The target was a barstar (barnase inhibitor) domain-containing protein from Campylobacter.

Target sequence: MKTITLNGAKMREETAAFEYLARKFGLDPDVKNLDALYDALGEINEATQINLKNRAALSALGGYADDLIAVFTDLAEENERVKFDILS

Starting nanobody, numbered sequentially along the chain: QLQLVETGGGLVKPGGSLRLSCVVSGFSVRDLAWAWVRQAPGKELEWVSSISGTTGTAYYEDSVKGRFTISTDNAKNTLYLQMSSLKPEDTAVYYCARNRGSGNRGVDGLKHWGQGTQVTVSS

Here is the predicted structure of the unmutated complex.
Amino acid sequence: MKTITLNGAKMREETAAFEYLARKFGLDPDVKNLDALYDALGEINEATQINLKNRAALSALGGYADDLIAVFTDLAEENERVKFDILS
Amino acid sequence: QLQLVETGGGLVKPGGSLRLSCVVSGFSVRDLAWAWVRQAPGKELEWVSSISGTTGTAYYEDSVKGRFTISTDNAKNTLYLQMSSLKPEDTAVYYCARNRGSGNRGVDGLKHWGQGTQVTVSS
């Protein structure tokens, strides 16, 4: 089981969020929108636990925070190898 | 697994009020965006209202502005639609759904629909 913990405090602005996510997941730096992110994360083929800590810090993104979190909920729903939890 | 269950529908007279509830399980109502939609007999699905779980910002279809209020209760993990000044044309099955975009004002991109709750406004 691979565990990736995402820190909401590192994702307070859209560009910073995608740069951070690319580092955490080893993604192509051209992944710069939610559809591209979902598609890239859809390539996960090993058991992976994704955790989000500091969810409150994501509020700096405004309503985009809802949209970003939804990528991970959708991913975990469509891929039995992926689990997603919000720690705080 | 994200699941949504609507309750609170019923028969009400014109001018009356009704509060619909949408109990959310699997995730916190504050983590995502939500919508209410409705389908009147013989009509297409119509977006009614949306809310951001993060900001609380709400949007309304023009015909319900000033009469309907969307809200969330984090403690009960519940989304609400408070309806007042009800009219016969509000008669429909009402559904709650997870909204893909917090500012989305349509039915495209909605997921995890509940089974719906019937609202009938009749003399």

All structures and binding outcomes described here were computed, and none was measured experimentally.

## Variant 1: D31Y

The CDR1 mutation D31Y was predicted to be severely damaging relative to the starting design. Binder D31 had formed a salt bridge with target R55 and rested against target I86, whereas the tyrosine variant could not be placed reliably on the target. Loss of the negative charge, added bulk or both may have been responsible. The starting design remained the incumbent.

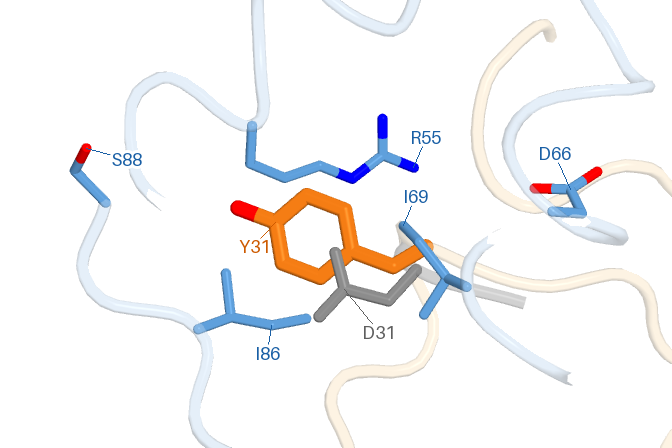
D31Y laid onto the earlier design's pose, with the old side chain in gray, the new one in orange and target residues, including R55 and I86, in blue. Only one of the repeated predictions is pictured each time, with dashes for its possible hydrogen bonds; the discussion ignores those that don't recur across predictions.

## Variant 2: T54S

T54S, in CDR2, was far inferior to the incumbent by the score. Binder T54 had hydrogen-bonded to target R55 and D66, made a backbone hydrogen bond to D66 and packed against target S59 and A65. No dependable pose emerged with serine. Since serine keeps the hydroxyl but lacks the methyl group, the result suggested a role for side-chain packing or conformational restraint.

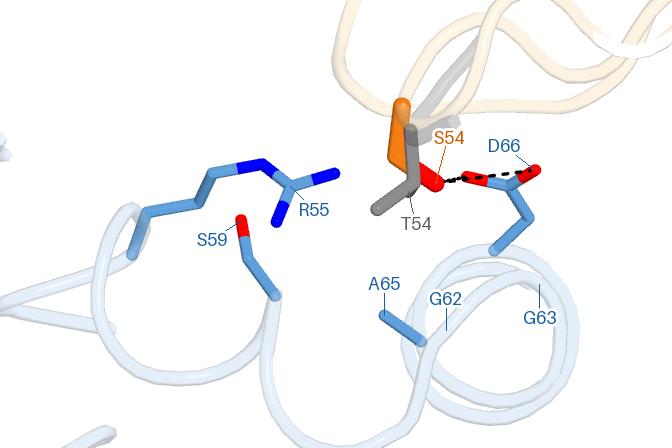
T54S beside target R55, S59, A65 and D66.

## Variant 3: L32A

The mutation L32A was predicted to destabilize the complex greatly. From CDR1, binder L32 had lain against I69 and A70, a nonpolar patch on a target helix. The alanine variant had no well-defined binding mode, plausibly because a single methyl group could not cover that patch. Leucine was retained.

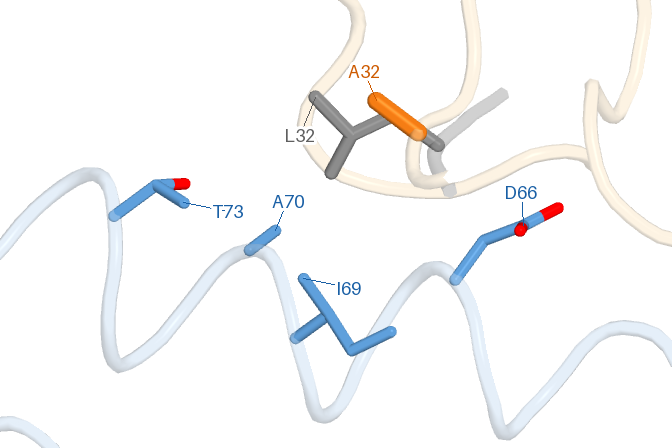
L32A with target D66, I69, A70 and T73.

## Variant 4: S102W

With S102W in CDR3, the modelled interface deteriorated. Binder S102 had touched target G63 and hydrogen-bonded to its backbone. Tryptophan lost that bond, although it preserved the G63 contact and a main-chain hydrogen bond to target D67. New packing against D67 and a salt bridge between binder R100 and target D74 apparently did not compensate, suggesting that a small polar residue suited this site better.

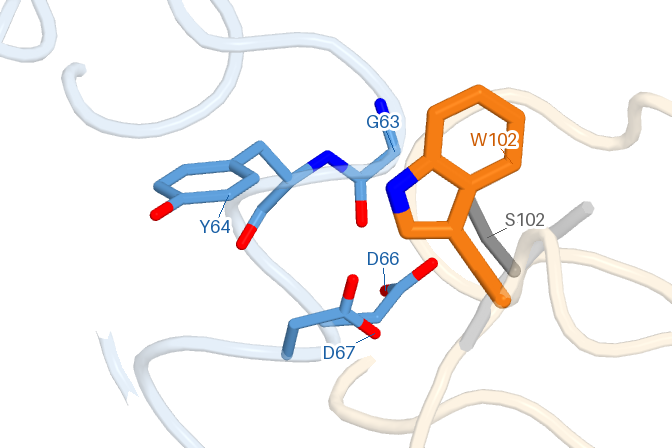
S102W near target G63, Y64, D66 and D67.

## Variant 5: N104S

N104S, also in CDR3, was predicted to be advantageous and was carried forward in a new incumbent. Neither asparagine nor serine made a persistent contact with the target, and elsewhere binder T54 ceased to pack against target A65. The contacts therefore did not explain the gain, although an indirect effect on the loop's conformation was possible.

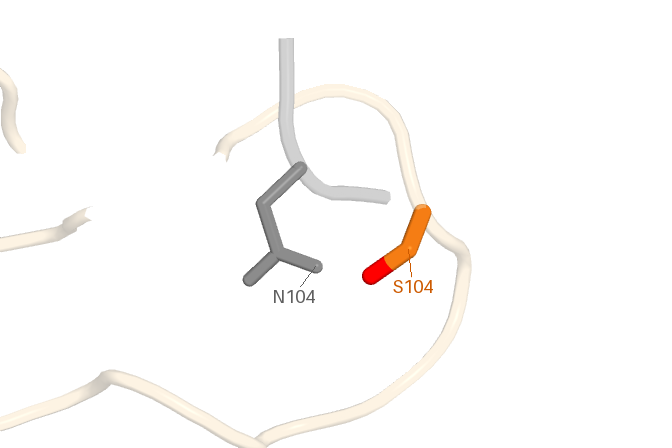
N104S, with no target residue close enough to be drawn.

## Variant 6: G53R

Introducing G53R into CDR2 of the new incumbent was predicted to be highly damaging. Binder G53 had only grazed target D66, and with arginine the complex could not be modelled with confidence. Although arginine can pair with aspartate, there may have been no room for it, or the loop may have needed the backbone freedom of glycine.

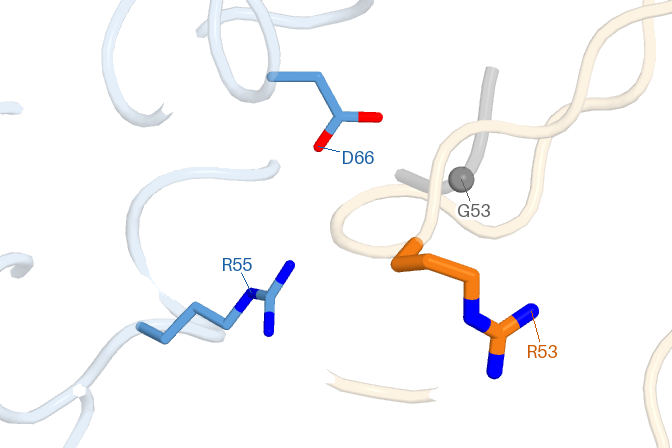
G53R with target R55 and D66.

## Variant 7: T54Y

T54Y was predicted to be tolerated, performing about as well as the incumbent without replacing it. Tyrosine packed against target R55 and A56, in place of threonine's hydrogen bonds to R55 and D66 and its contact with S59. Binder R98 gained packing with target T73 and a salt bridge to target E77. Conversely, binder R30 and D31 lost their bonds to target R55, and binder L32 lost contact with target I69.

The new contacts may have offset these losses. Considered alongside T54S, the result implied that position 54 needed enough side chain to pack against the target, but could do so in more than one way.

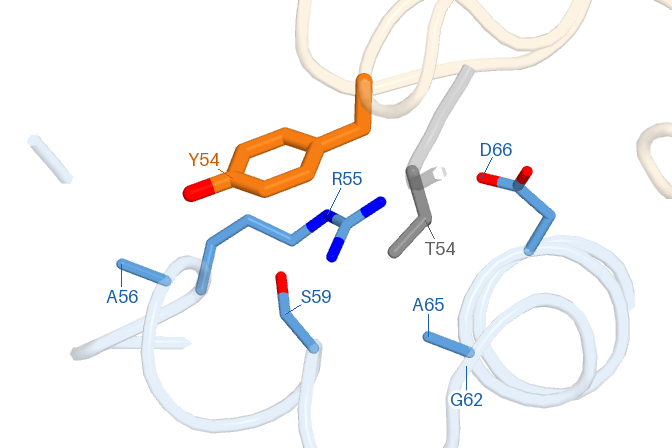
T54Y among target R55, A56, S59 and D66.

## Variant 8: R30E

The CDR1 charge reversal R30E was inferior by the score and was not kept. Both residues hydrogen-bonded to target R55 through the binder's backbone, so direct contacts offered no explanation. One possibility was a less favorable long-range interaction with a target site rich in acidic residues.

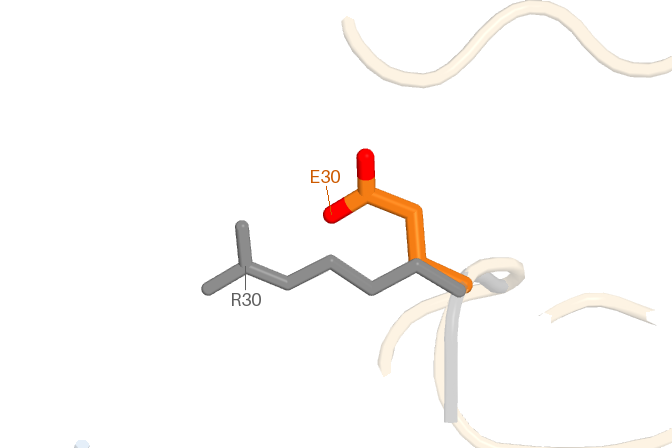
R30E, with no target residue near enough to be shown.

## Variant 9: L32N

A large destabilization of the complex was predicted for L32N. Whereas leucine had covered target I69 and A70, asparagine yielded no credible pose. Its side chain approaches leucine in size, but its polar amide is costly to bury without hydrogen-bonding partners. Together with L32A, this pointed to a need for both bulk and hydrophobicity.

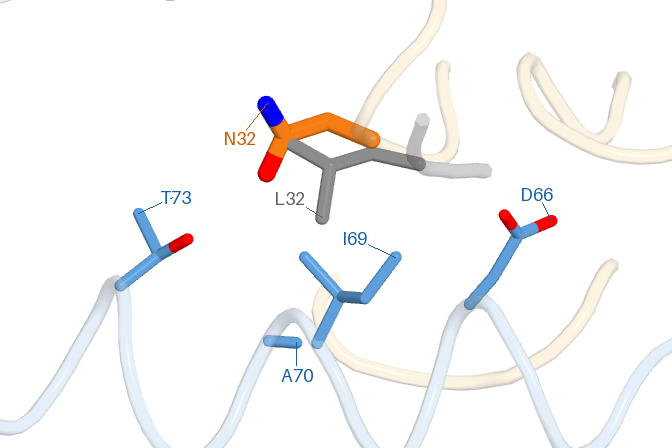
L32N alongside target I69, A70 and T73.

## Variant 10: K111T

K111T, in CDR3, proved markedly inferior by the score. In the incumbent, binder K111 lay against target D74 and formed salt bridges with both D74 and E78, one helical turn apart. The variant's position on the target was unresolved. A short, neutral threonine presumably supplied neither the reach nor the charge to engage this acidic pair.

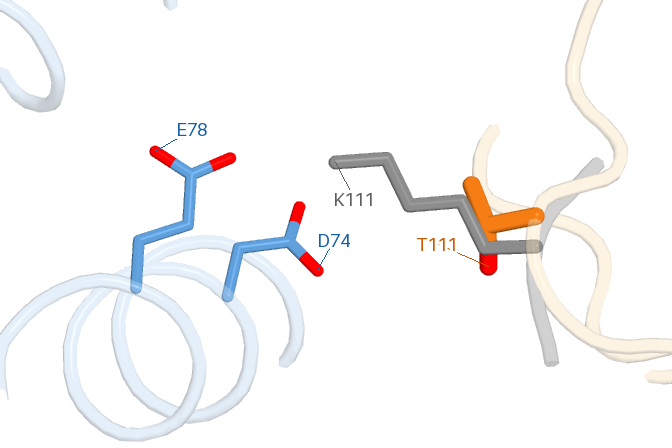
K111T with target D74 and E78.

## Variant 11: D31E

The modelled interface deteriorated with D31E. Glutamate maintained both the salt bridge to target R55 and the contact with target I86. However, binder F27 no longer touched target F84, and binder R98 lost its hydrogen bond to target T73. The extra methylene may have shifted the surrounding interface, which suggested that length mattered here as well as charge.

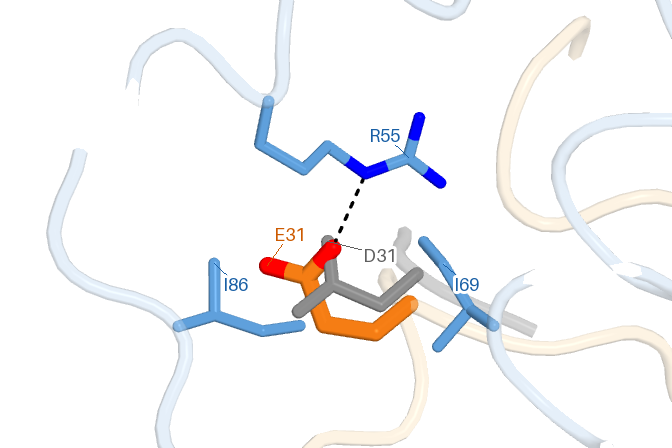
D31E beside target R55, I69 and I86.

## Variant 12: F27V

F27V, in CDR1, left the predicted stability essentially unchanged, and the incumbent stood. Binder F27 had packed against target T73, F84 and I86, whereas valine made no lasting target contact. Binder T54 regained its contact with target A65, while binder R98 lost its hydrogen bond to target T73. Despite its several contacts, the phenyl ring appeared to provide little net benefit.

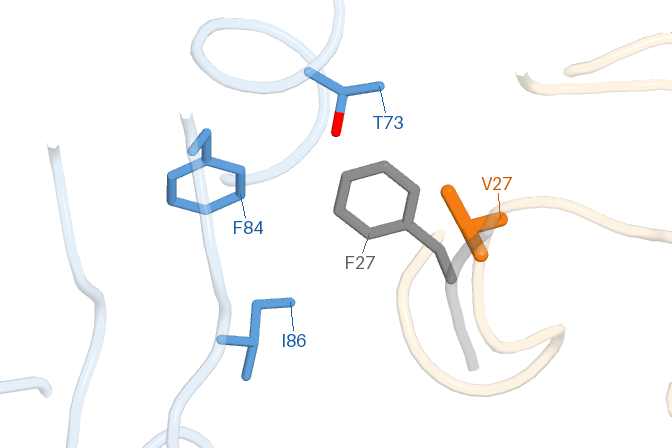
F27V with target T73, F84 and I86.

## Variant 13: H112Q

The CDR3 mutation H112Q was predicted to be tolerated, but brought no clear advantage and was not adopted. Glutamine reproduced histidine's hydrogen bond and packing with target E77, consistent with either polar side chain serving as a donor. Elsewhere, binder T54, R98 and S102 gained packing with target A65, T73 and D66, respectively. Binder F27 and L32 lost their respective contacts with target T73 and I69, and binder D31 lost its salt bridge to target R55. These changes seemed to balance.

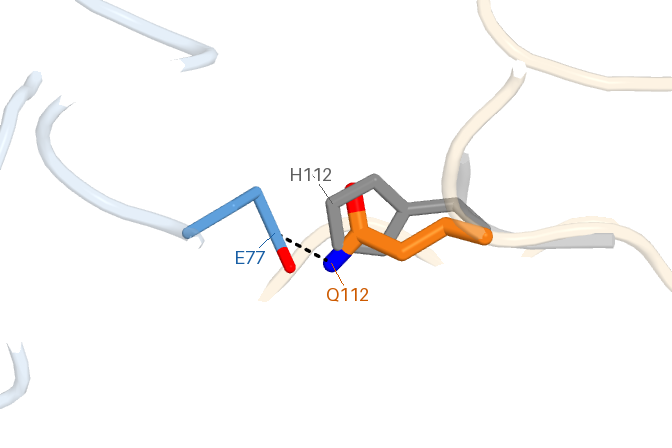
H112Q and target E77, with the old binder laid onto the new pose.

## Variant 14: D31W

D31W was predicted to destabilize the complex severely. Aspartate's contacts with target R55 and I86 gave way to a model with no reliable binding arrangement. As with tyrosine, a large neutral ring was probably a poor substitute for a compact carboxylate beside the target arginine.

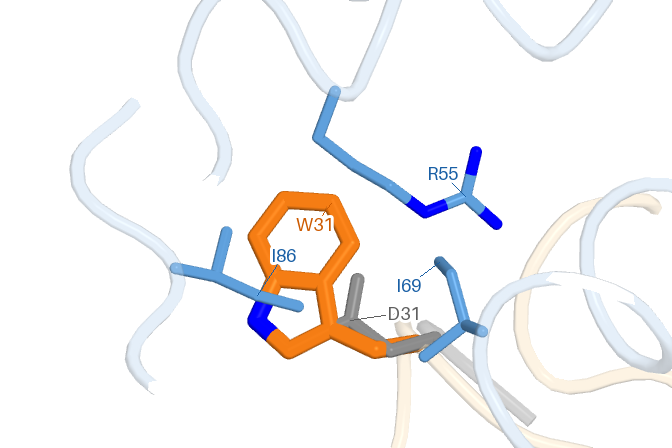
D31W near target R55, I69 and I86.

## Variant 15: D31I

By the score, D31I was far inferior to the incumbent. Isoleucine could in principle have packed against target I86, as aspartate had, but it could not form a salt bridge with target R55, and no convincing pose was obtained. Aromatic bulk was thus unlikely to be the only difficulty at this position. Of the replacements tried, only glutamate preserved a defined complex, supporting a preference for an acidic residue.

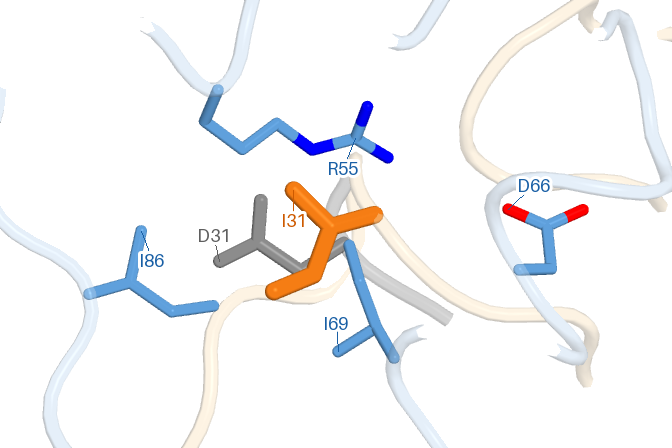
D31I laid onto the earlier design's pose, with target R55, D66, I69 and I86.

## Variant 16: R98Y

R98Y, in CDR3, was predicted to be damaging and was discarded. Binder R98 had packed against target A70, hydrogen-bonded to T73 and formed a salt bridge with D74. Tyrosine offered only a hydrogen bond to D74. Binder F27 also lost contact with target I86, and binder H112 lost its hydrogen bond to target E77, although binder T54 again touched target A65. A flexible cation appeared better suited to this acidic helix than a neutral ring.

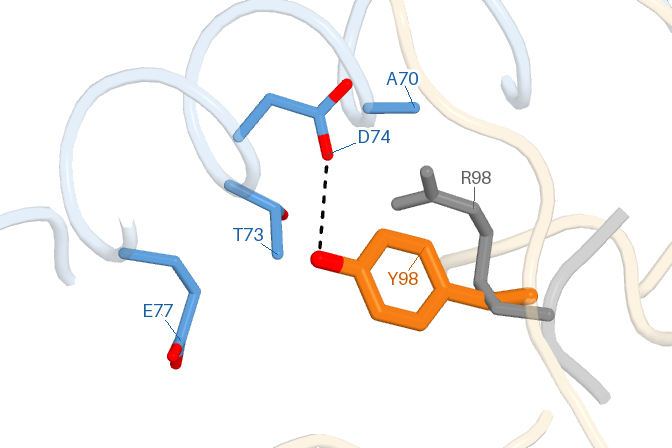
R98Y with target A70, T73, D74 and E77.

## Variant 17: F27Y

F27Y was predicted to stabilize the complex, and the variant became the incumbent. Tyrosine retained phenylalanine's packing against target T73, but not against F84 or I86. Binder T54 recovered its contact with target A65, and binder R98 lost its hydrogen bond to target T73. Both secondary changes had also accompanied the neutral F27V, so the contacts did not account for the improvement. A more polar ring may have suited a partly exposed position, but its hydroxyl made no identified bond to the target.

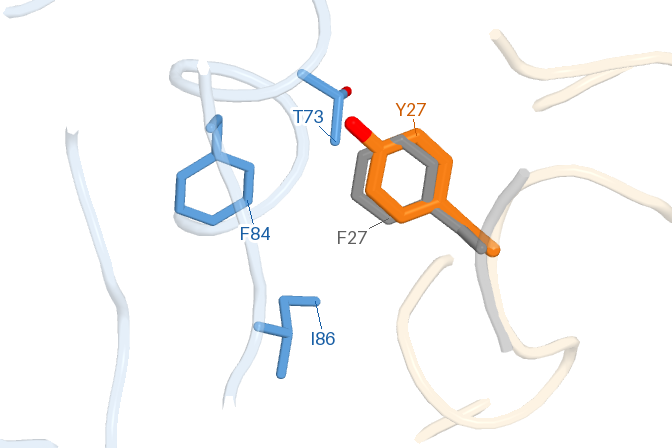
F27Y beside target T73, F84 and I86.

## The final design and the target's preferences

The best design overall was F27Y/N104S. It was far superior to the starting nanobody by the score, and its interface was predicted with moderate confidence.

Final sequence: QLQLVETGGGLVKPGGSLRLSCVVSGYSVRDLAWAWVRQAPGKELEWVSSISGTTGTAYYEDSVKGRFTISTDNAKNTLYLQMSSLKPEDTAVYYCARNRGSGSRGVDGLKHWGQGTQVTVSS

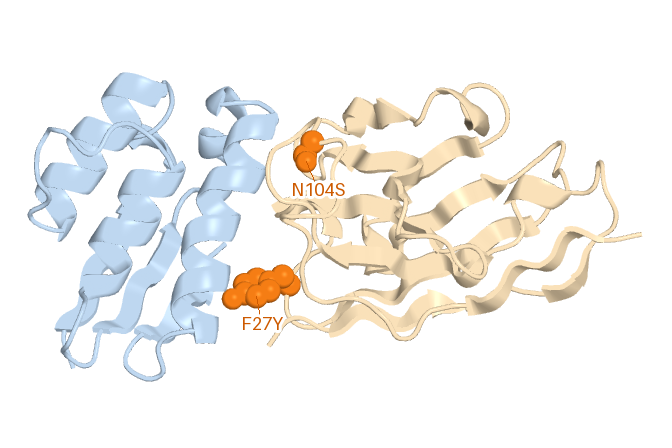
The whole final complex, with the target in pale blue, the binder in pale orange and the side chains changed by F27Y/N104S as orange spheres.

The predictions favored a binder that matched the target's charges around a small hydrophobic patch. This meant a short acidic residue at binder position 31 facing target R55, a leucine-sized nonpolar residue at 32 over target I69 and A70, and long cationic residues at 98 and 111 facing target D74, with K111 also reaching target E78. The preference for D31 probably reflected more than its salt bridge, which two tolerated variants lacked.

Near target G63 and D66, the models favored a small hydrogen-bonding residue at binder position 102, glycine at 53 and threonine at 54, where tyrosine was a comparable alternative. Binder position 112 accepted histidine or glutamine opposite target E77. Tyrosine at 27 and serine at 104 were preferred for reasons that remained unclear. Other contacts, including binder S52 with target D66 and binder R100 with target D35, were not probed by mutation.

The changes to avoid, according to the predictions, were neutralizing or lengthening binder D31, making L32 small or polar, trimming T54 to serine, placing bulky residues at 53 or 102, and removing the positive charge at 30, 98 or 111.